User: An arginine flanked by glutamates, next to a patch of aromatic and aliphatic side chains, marks this site on TsaE, the bacterial tRNA threonylcarbamoyladenosine biosynthesis protein.

The target sequence is: MVNDIILAQNNAALGNNLAVNINLSQPILLADETATLAAGVKLSQSVVANLVIFLHGDLGAGKTTFTRGLLQGLGFKGKVKSPTYTLVEPYPFNNLSVYHFDLYRFIDEEEWEAAGFREYFNASSICLIEWPEKAGYLLPEPDIHVHLIHDALQRKIQFSANTPRGEQCLAKQNM

The starting minibinder, 64 residues long, is: MLEEVREELRRAWDEVLEEARKRGLKERKKEAVRSAYRALRSGDVDIMRRAIAILRILREVLRQ

This is the structural model for those sequences.
């Protein structure tokens, strides 16, 4: 996990050479689950339509809590659960829609197309993807990677941008 | 007009996937997916029309 983040940052920096060879995403220590929620709220203040966000982390790492924070920050007031069985849950807002995916149980490539999931990735949407590796190439390239770690000693979150849109979003919040 | 172009893009995308599936060409499916998503997410009619043209050429290449 941490090595993948370092490699992703170094790969992004290779186009700009050695000038940013130590420009790694700084992990943010999270005191508790409330801090995970607050990180989602913070990001909500800079998100725009047309974003794809991959949420990485083991079971219980805080992916859904982060998602809840982001949705609350956009004004959603209901319960937020991971859509493990339905695969996607839509959250409409005035000017955009957020789609929360949980792909843990996703298997069938043909179902991706038949269920119309391709249409959720558009200029008016934000897509938050739990377990993105389950769908592989069926997903578009993300703008932002979110890495959540929760072990016996600590909670932490680490962000990386994969596109200029992702970079602008994270920069607005010094994340 | 935007919705009509989006529908045309979806159809071109489906046709490439079908031809690639018939021929077992996994890399061509991946290529089509990347191109189509880039266009769909742009929300731009001109970008979508260019993607449609590219997908139609790819379909014809796959049919050979």
């Amino acid at each position: 996990m941490v090595n993948d983040i370092i490699l992703a940052q170094n790969n992004a920096a290779l186009g700009n050479n050695l000038a940013v060879n130590i420009n790694l995403s700084q992990p943010i220590l999270l005191a508790d689950e409330t801090a995970t929620l607050a990180a989602g709220v913070k990001l909500s203040q800079s998100v725009v339509a047309n974003l794809v966000i991959f949420l990485h982390g083991d079971l219980g790492a805080g992916k859904t809590t982060f998602t809840r924070g982001l949705l609350q920050g956009l004004g959603f007031k209901g319960k937020v659960k991971s859509p493990t069985y339905t695969l996607v849950e839509p959250y409409p807002f005035n000017n955009l829609s957020v789609y929360h995916f949980d792909l843990y149980r996703f298997i069938d490539e043909e179902e991706w197309e038949a269920a119309g999931f391709r249409e959720y990735f558009n200029a008016s949407s934000i897509c938050l993807i739990e377990w993105p590796e389950k769908a592989g190439y069926l997903l578009p390239e993300p703008d932002i990677h979110v890495h959540l770690i929760h072990d016996a000693l600590q909670r932490k979150i680490q962000f990386s941008a994969n596109t200029p849109r992702g970079e602008q979003c994270l920069a607005k919040q010094n994340m | 007009m935007l919705e009509e172009v989006r529908e045309e893009l979806r159809r071109a995308w489906d046709e490439v996937l079908e031809e690639a599936r018939k021929r077992g060409l996994k890399e061509r499916k991946k290529e089509a997916v990347r191109s189509a998503y880039r266009a769909l997410r742009s929300g731009d009619v001109d970008i979508m029309r260019r993607a449609i043209a590219i997908l139609r050429i790819l379909r014809e290449v796959l049919r050979q």

How do they meet?

Model: That arginine is the target's Arg118. The binder's first helix lies against it and the target's Glu113, while the second runs from the target's Glu109 past Tyr137 and Phe121 to Asp143. All structures and outcomes here are computed predictions, with no experiment behind them.

User: With the starting design as the reference, what does W13E/Y37F do?

Model: W13E/Y37F is predicted to destabilize the complex. In the reference, binder Trp13 rests on the target's Arg118, while binder Tyr37 sits among Arg118, Phe121, Leu138, Leu139 and Pro140 and hydrogen-bonds to the target's Trp112 and Leu138 backbone. The mutant cannot be placed reliably, so the cost could come from losing the indole, the hydroxyl or both.

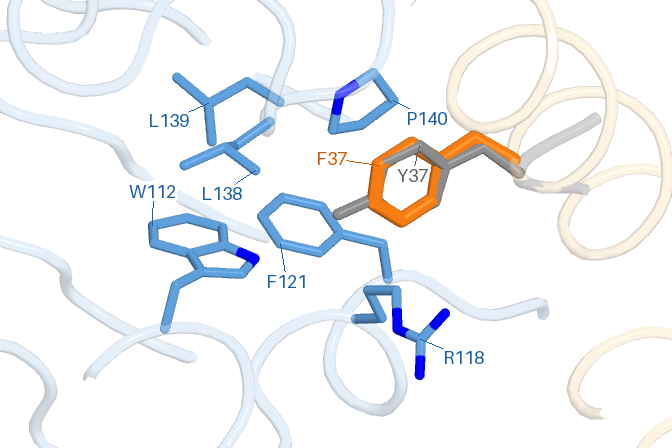
Y37F, with the old side chain gray, the new one orange, and target residues including Trp112, Phe121 and Leu138 blue. Throughout, dashed lines are the polar contacts of just the one model drawn; some don't hold up in repeat predictions, and the text doesn't count them.

User: What about R10F, in the first helix?

Model: Predicted affinity is far higher with R10F, and this mutant becomes the reference. Binder Arg10 only grazes the target's Arg118, whereas Phe10 lies against both Arg118 and Glu119. The ring probably covers the carbon stems of these charged side chains, and the change also removes a positive charge from beside the target's arginine.

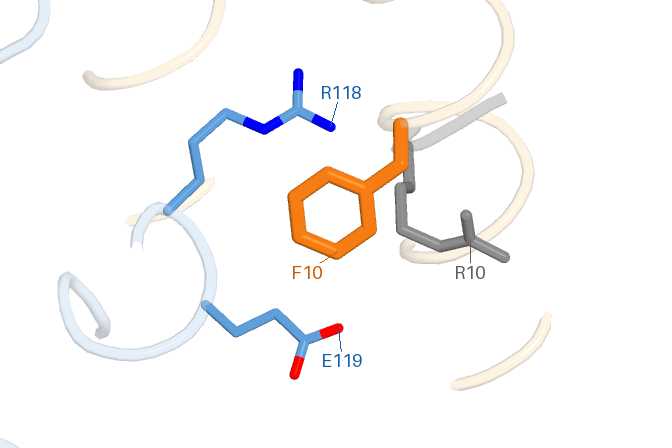
R10F beside the target's Arg118 and Glu119.

User: How does L25K/Y37W compare?

Model: L25K/Y37W is a better predicted binder, and both changes are carried forward. Binder Trp37 keeps the tyrosine's packing partners and its hydrogen bond to the target's Leu138 backbone, though not the one to Trp112. Among other shifts, binder Lys29 gains a salt bridge to the target's Glu113, and binder Arg34 loses one to Glu141. Position 25, in a binder loop, makes no lasting contact, so the larger ring is the likelier cause, although the pair leaves that unproven.

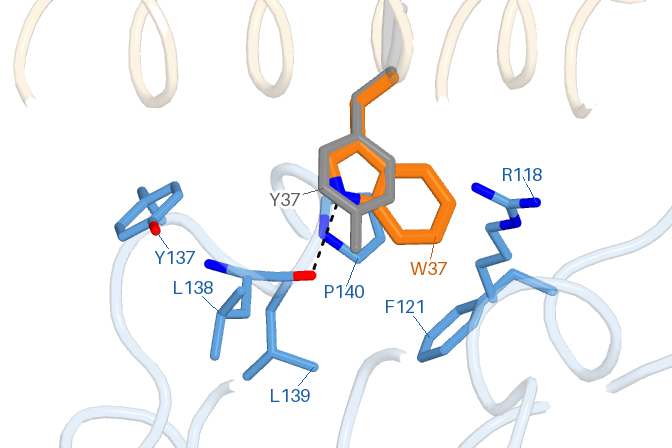
Y37W among the target's Arg118, Phe121 and Tyr137 to Pro140, with the old binder laid onto the new pose.

User: And K29V, in the second helix?

Model: The modelled interaction gets weaker with K29V, so the reference stands. Binder Lys29 pairs with the target's Glu109 and Glu113, and the short, uncharged valine reaches neither. Binder Lys26 takes up a salt bridge to Glu109 and binder Arg38 forms one to Glu141, but these apparently do not make up the loss.

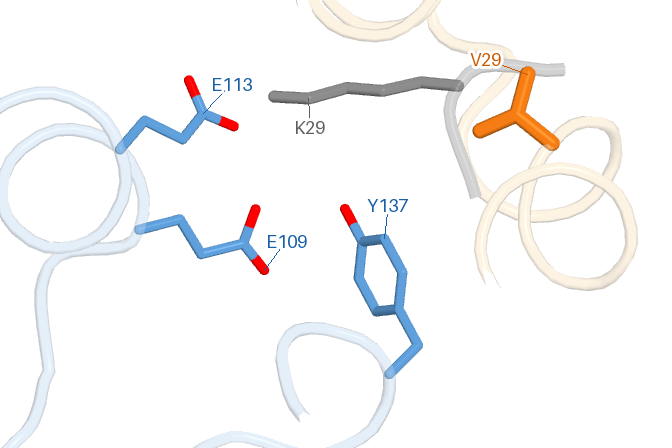
K29V with the target's Glu109, Glu113 and Tyr137.

User: What happens with I57M, in the third helix?

Model: I57M leaves predicted affinity about the same and is not kept. Neither isoleucine nor methionine has a steady contact with the target here, which fits a neutral exchange of hydrophobic side chains.

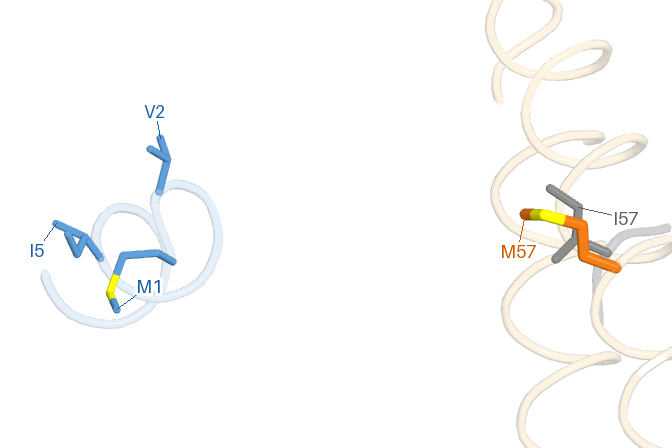
I57M with the target's Met1, Val2 and Ile5.

User: And E31R/I57A?

Model: The predicted effect of E31R/I57A is roughly neutral, and the reference stays. One change reverses a charge on the second helix and the other trims a side chain on the third. Neither position engages the target before or after, which may be why such substantial chemical changes are tolerated.

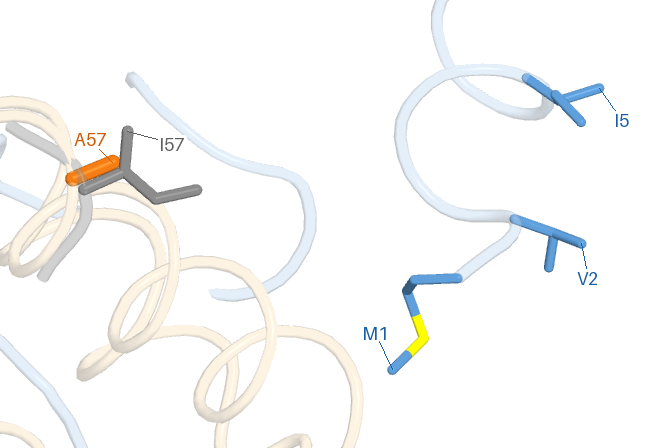
I57A with the target's Met1, Val2 and Ile5.

User: What does W37V/I54T do?

Model: W37V/I54T is a far poorer predicted binder and is set aside. No reliable bound arrangement emerges for it. Valine could neither span the surface that binder Trp37 covers nor donate a side-chain hydrogen bond to the target's Leu138 backbone. That seems the main cost, but binder Ile54, which has no steady target contact, changes too.

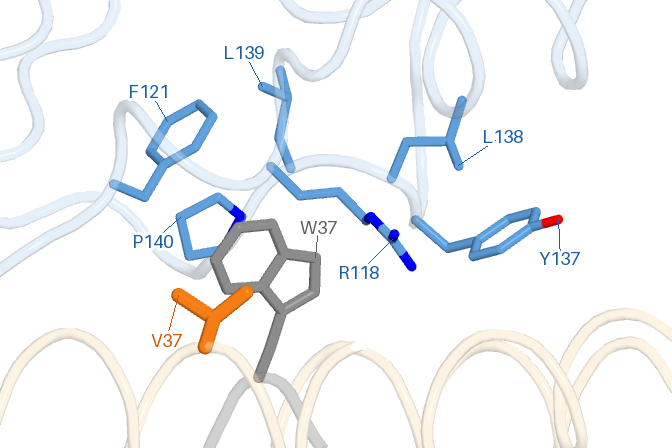
W37V among the target's Arg118, Phe121 and Tyr137 to Pro140.

User: How about F10P?

Model: Predicted affinity is lower with F10P, so phenylalanine stays. Binder Phe10 lies on the target's Arg118 and Glu119, and its backbone hydrogen-bonds to Arg118. Proline only brushes that arginine, and the binder shifts on the target. Lost packing is a plausible cause, as is proline's tendency to distort a helix.

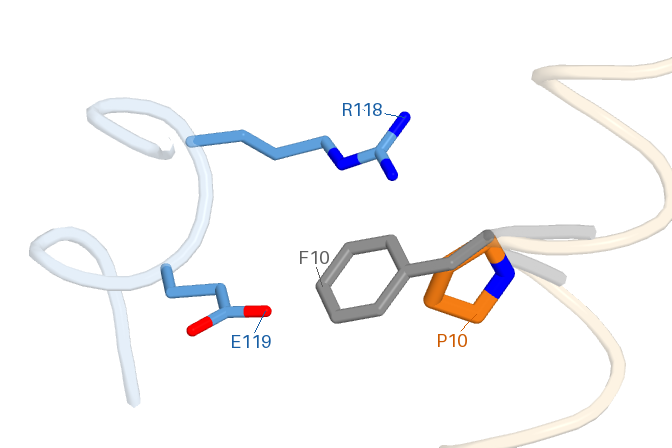
F10P beside the target's Arg118 and Glu119.

User: And L17F, further along that helix?

Model: L17F has a negative predicted effect and is dropped. Binder Leu17 touches the target's Glu113, while phenylalanine leans on Glu109 instead. Binder Lys29 loses its salt bridge to Glu113, and binder Asp14 ends up near that same negative charge. Despite new hydrogen bonds elsewhere, the bulkier ring appears to upset the charge pairing here.

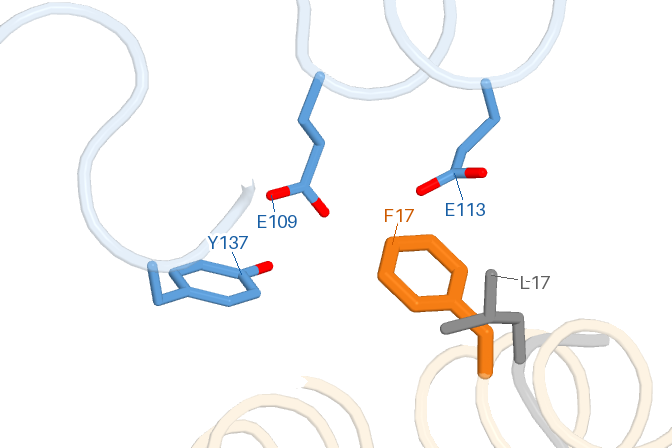
L17F with the target's Glu109, Glu113 and Tyr137.

User: What comes of K29V/I47E?

Model: K29V/I47E is predicted to destabilize the complex, leaving the reference as it is. The salt bridges from binder Lys29 to the target's Glu109 and Glu113 disappear again, and binder position 47 holds no contact as either residue. The result resembles K29V alone, suggesting that the missing lysine is enough to account for it.

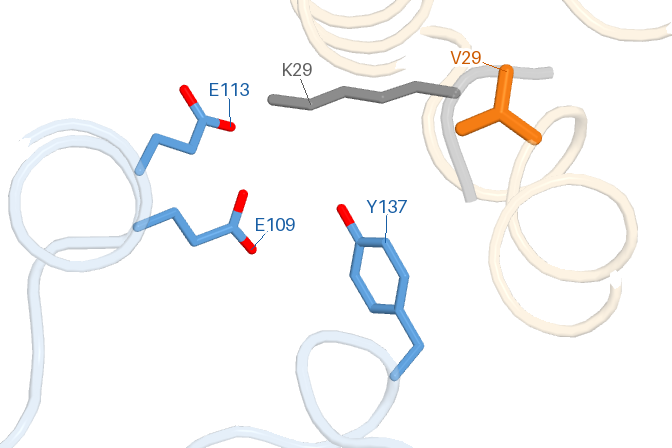
K29V near the target's Glu109, Glu113 and Tyr137.

User: What about W13Y?

Model: With W13Y the modelled interaction gets much weaker, so tryptophan is retained. Binder Tyr13 still touches the target's Arg118, and even adds packing and a hydrogen bond to Glu113, while binder Lys29 loses its salt bridge to that glutamate. These contacts do not explain so large a drop. Perhaps the broad indole covers the arginine in a way that a smaller ring cannot.

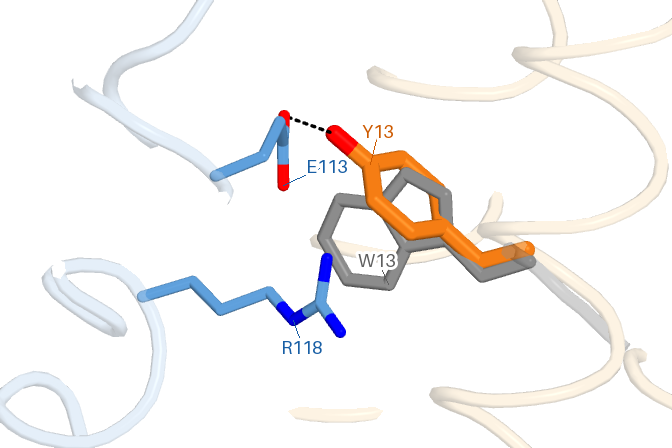
W13Y beside the target's Glu113 and Arg118.

User: How does K29H/R41P fare?

Model: Predicted affinity is far lower for K29H/R41P, and neither change is kept. In the reference, binder Arg41 hydrogen-bonds to the target's Asn50, rests on Pro140 and pairs with Asp143. The mutant has no trustworthy placement, so any explanation is inference: proline cannot supply those polar contacts and may bend the helix, while a mostly neutral histidine is a poor substitute for binder Lys29.

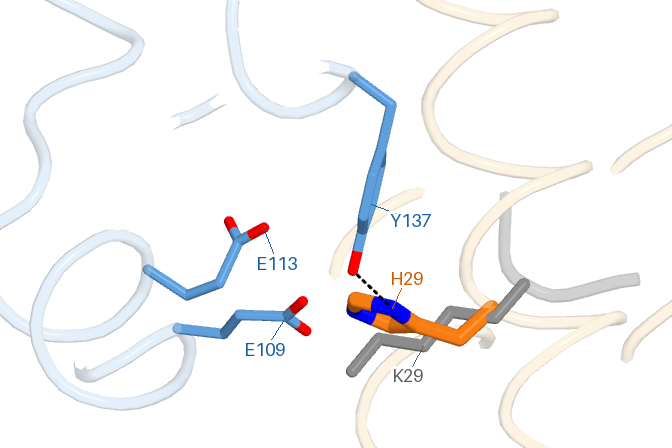
K29H with the target's Glu109, Glu113 and Tyr137.

User: And F10R/W37Y?

Model: The predicted effect of F10R/W37Y is strongly negative, so the reference holds. Both positions return to their starting residues. Binder Arg10 forms a salt bridge with the target's Glu119 but does not cover Arg118, and binder Tyr37 regains its hydrogen bond to Trp112. Binder Leu17 and Lys29 lose hold of the target's Glu113. Taken together, the pair suggests that broad aromatic packing is worth more here than the added polar contacts.

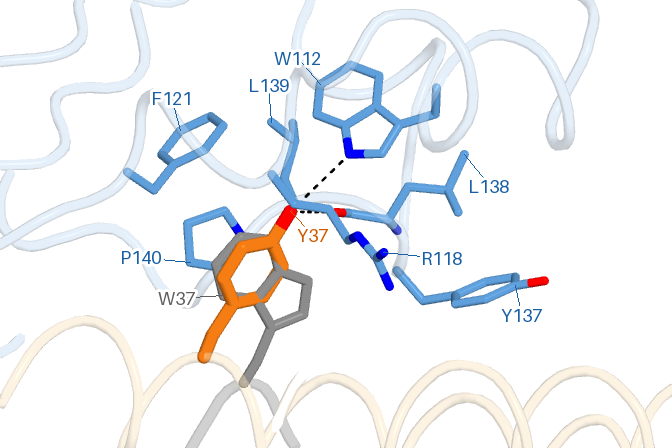
W37Y among the target's Trp112, Arg118, Phe121 and Tyr137 to Pro140.

User: What does L17A/I54K do?

Model: L17A/I54K is predicted to stabilize the complex and becomes the reference. Binder Ala17 gives up the leucine's contact with the target's Glu113, position 54 remains without a steady partner, and binder Arg34 now settles against the target's Tyr137. The contacts offer little explanation. Less crowding at position 17 would fit the L17F result, but the added lysine might also suit this acidic site, and the two effects cannot be separated.

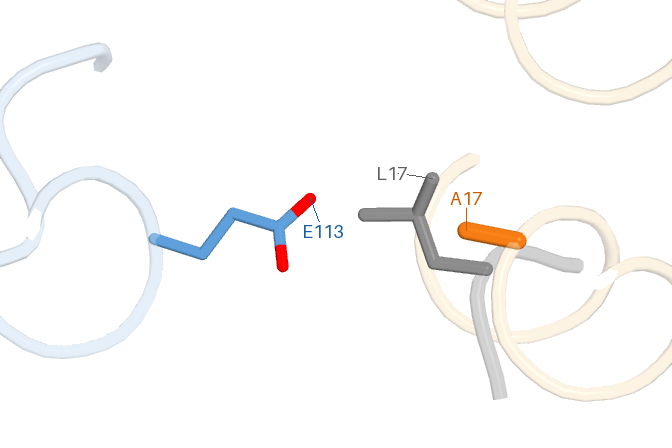
L17A beside the target's Glu113.

User: How about R6M/D14E?

Model: R6M/D14E makes a much poorer predicted binder and is not adopted. Binder Arg6 hydrogen-bonds to the target's Phe121 backbone and lies against Asn122, and methionine does neither. Binder Glu14 preserves the aspartate's salt bridge to the target's Arg118 and adds packing there, while binder Phe10 slips off Glu119. Losing the arginine may matter most, though the longer acid could also contribute.

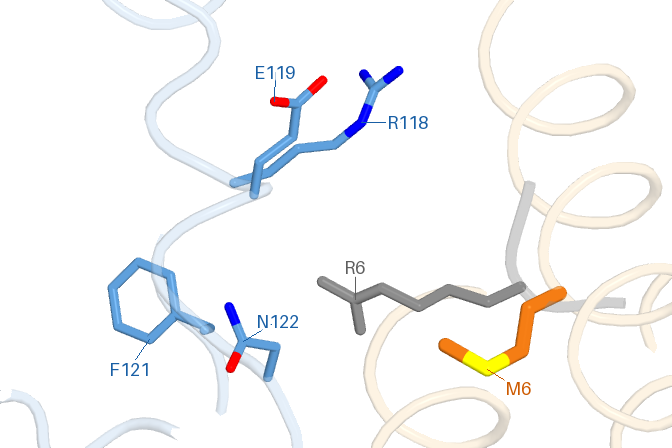
R6M with the target's Arg118, Glu119, Phe121 and Asn122.

User: And V33M/W37F?

Model: The modelled interaction gets far weaker with V33M/W37F, so the reference is unchanged. Binder Phe37 touches the same target residues as tryptophan but has no donor for the Leu138 backbone. Binder Met33 keeps the valine's contact with the target's Tyr137 and extends to Leu138, while binder Arg6 loses its hydrogen bond to Phe121 and binder Arg34 leaves Tyr137. The missing donor, crowding by methionine or both could be responsible.

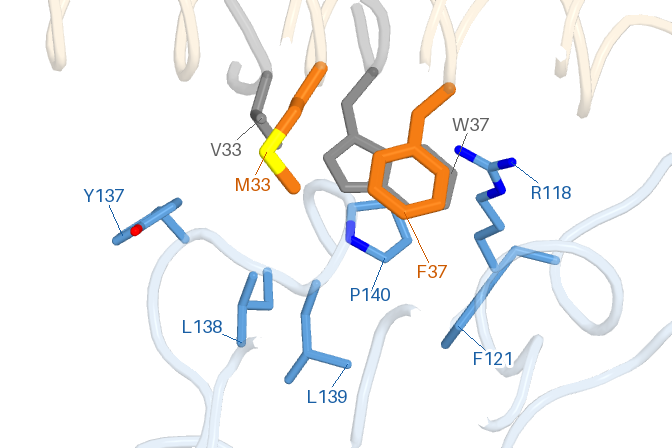
V33M/W37F among the target's Arg118, Phe121 and Tyr137 to Pro140.

User: Which design comes out best overall?

Model: It is the one carrying R10F/L17A/L25K/Y37W/I54K, a far better predicted binder than the start, with a confidently modelled interface.

Its sequence is: MLEEVREELFRAWDEVAEEARKRGKKERKKEAVRSAWRALRSGDVDIMRRAIAKLRILREVLRQ

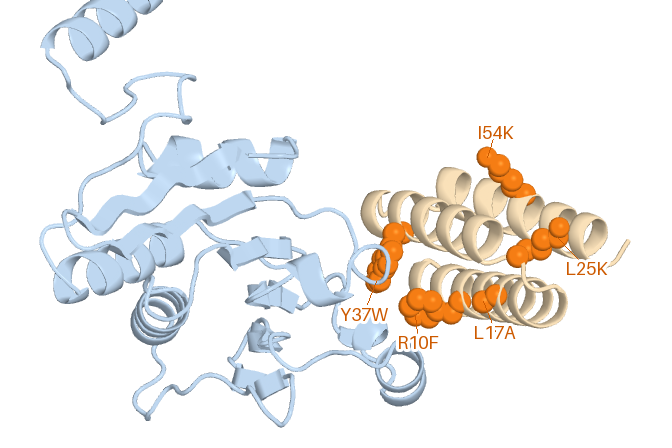
The whole final complex, with the target pale blue, the binder pale orange and the side chains that differ from the start as orange spheres.

User: So what does this target want from a binder?

Model: The predictions favor aromatic side chains around the target's Arg118: phenylalanine at binder position 10 and tryptophan at 13 and 37. Trp37 also covers the target's Phe121 and Leu138 to Pro140, and donates a hydrogen bond to the Leu138 backbone. Beside it, binder Lys30, Val33 and Arg34 lie against the target's Tyr137.

Around that core, they favor complementary polar groups: binder Asp14 for the target's Arg118, binder Lys29 for Glu109 and Glu113, binder Arg41 for Asn50 and Asp143, and binder Arg6 for the Phe121 backbone. Binder position 17 can be small, and 31 and 57 tolerate the changes tried.

Single changes argue against proline at 10, tyrosine at 13, phenylalanine at 17 and valine at 29. Paired changes, with less certain blame, argue against shrinking Trp37 or replacing Arg6 or Arg41.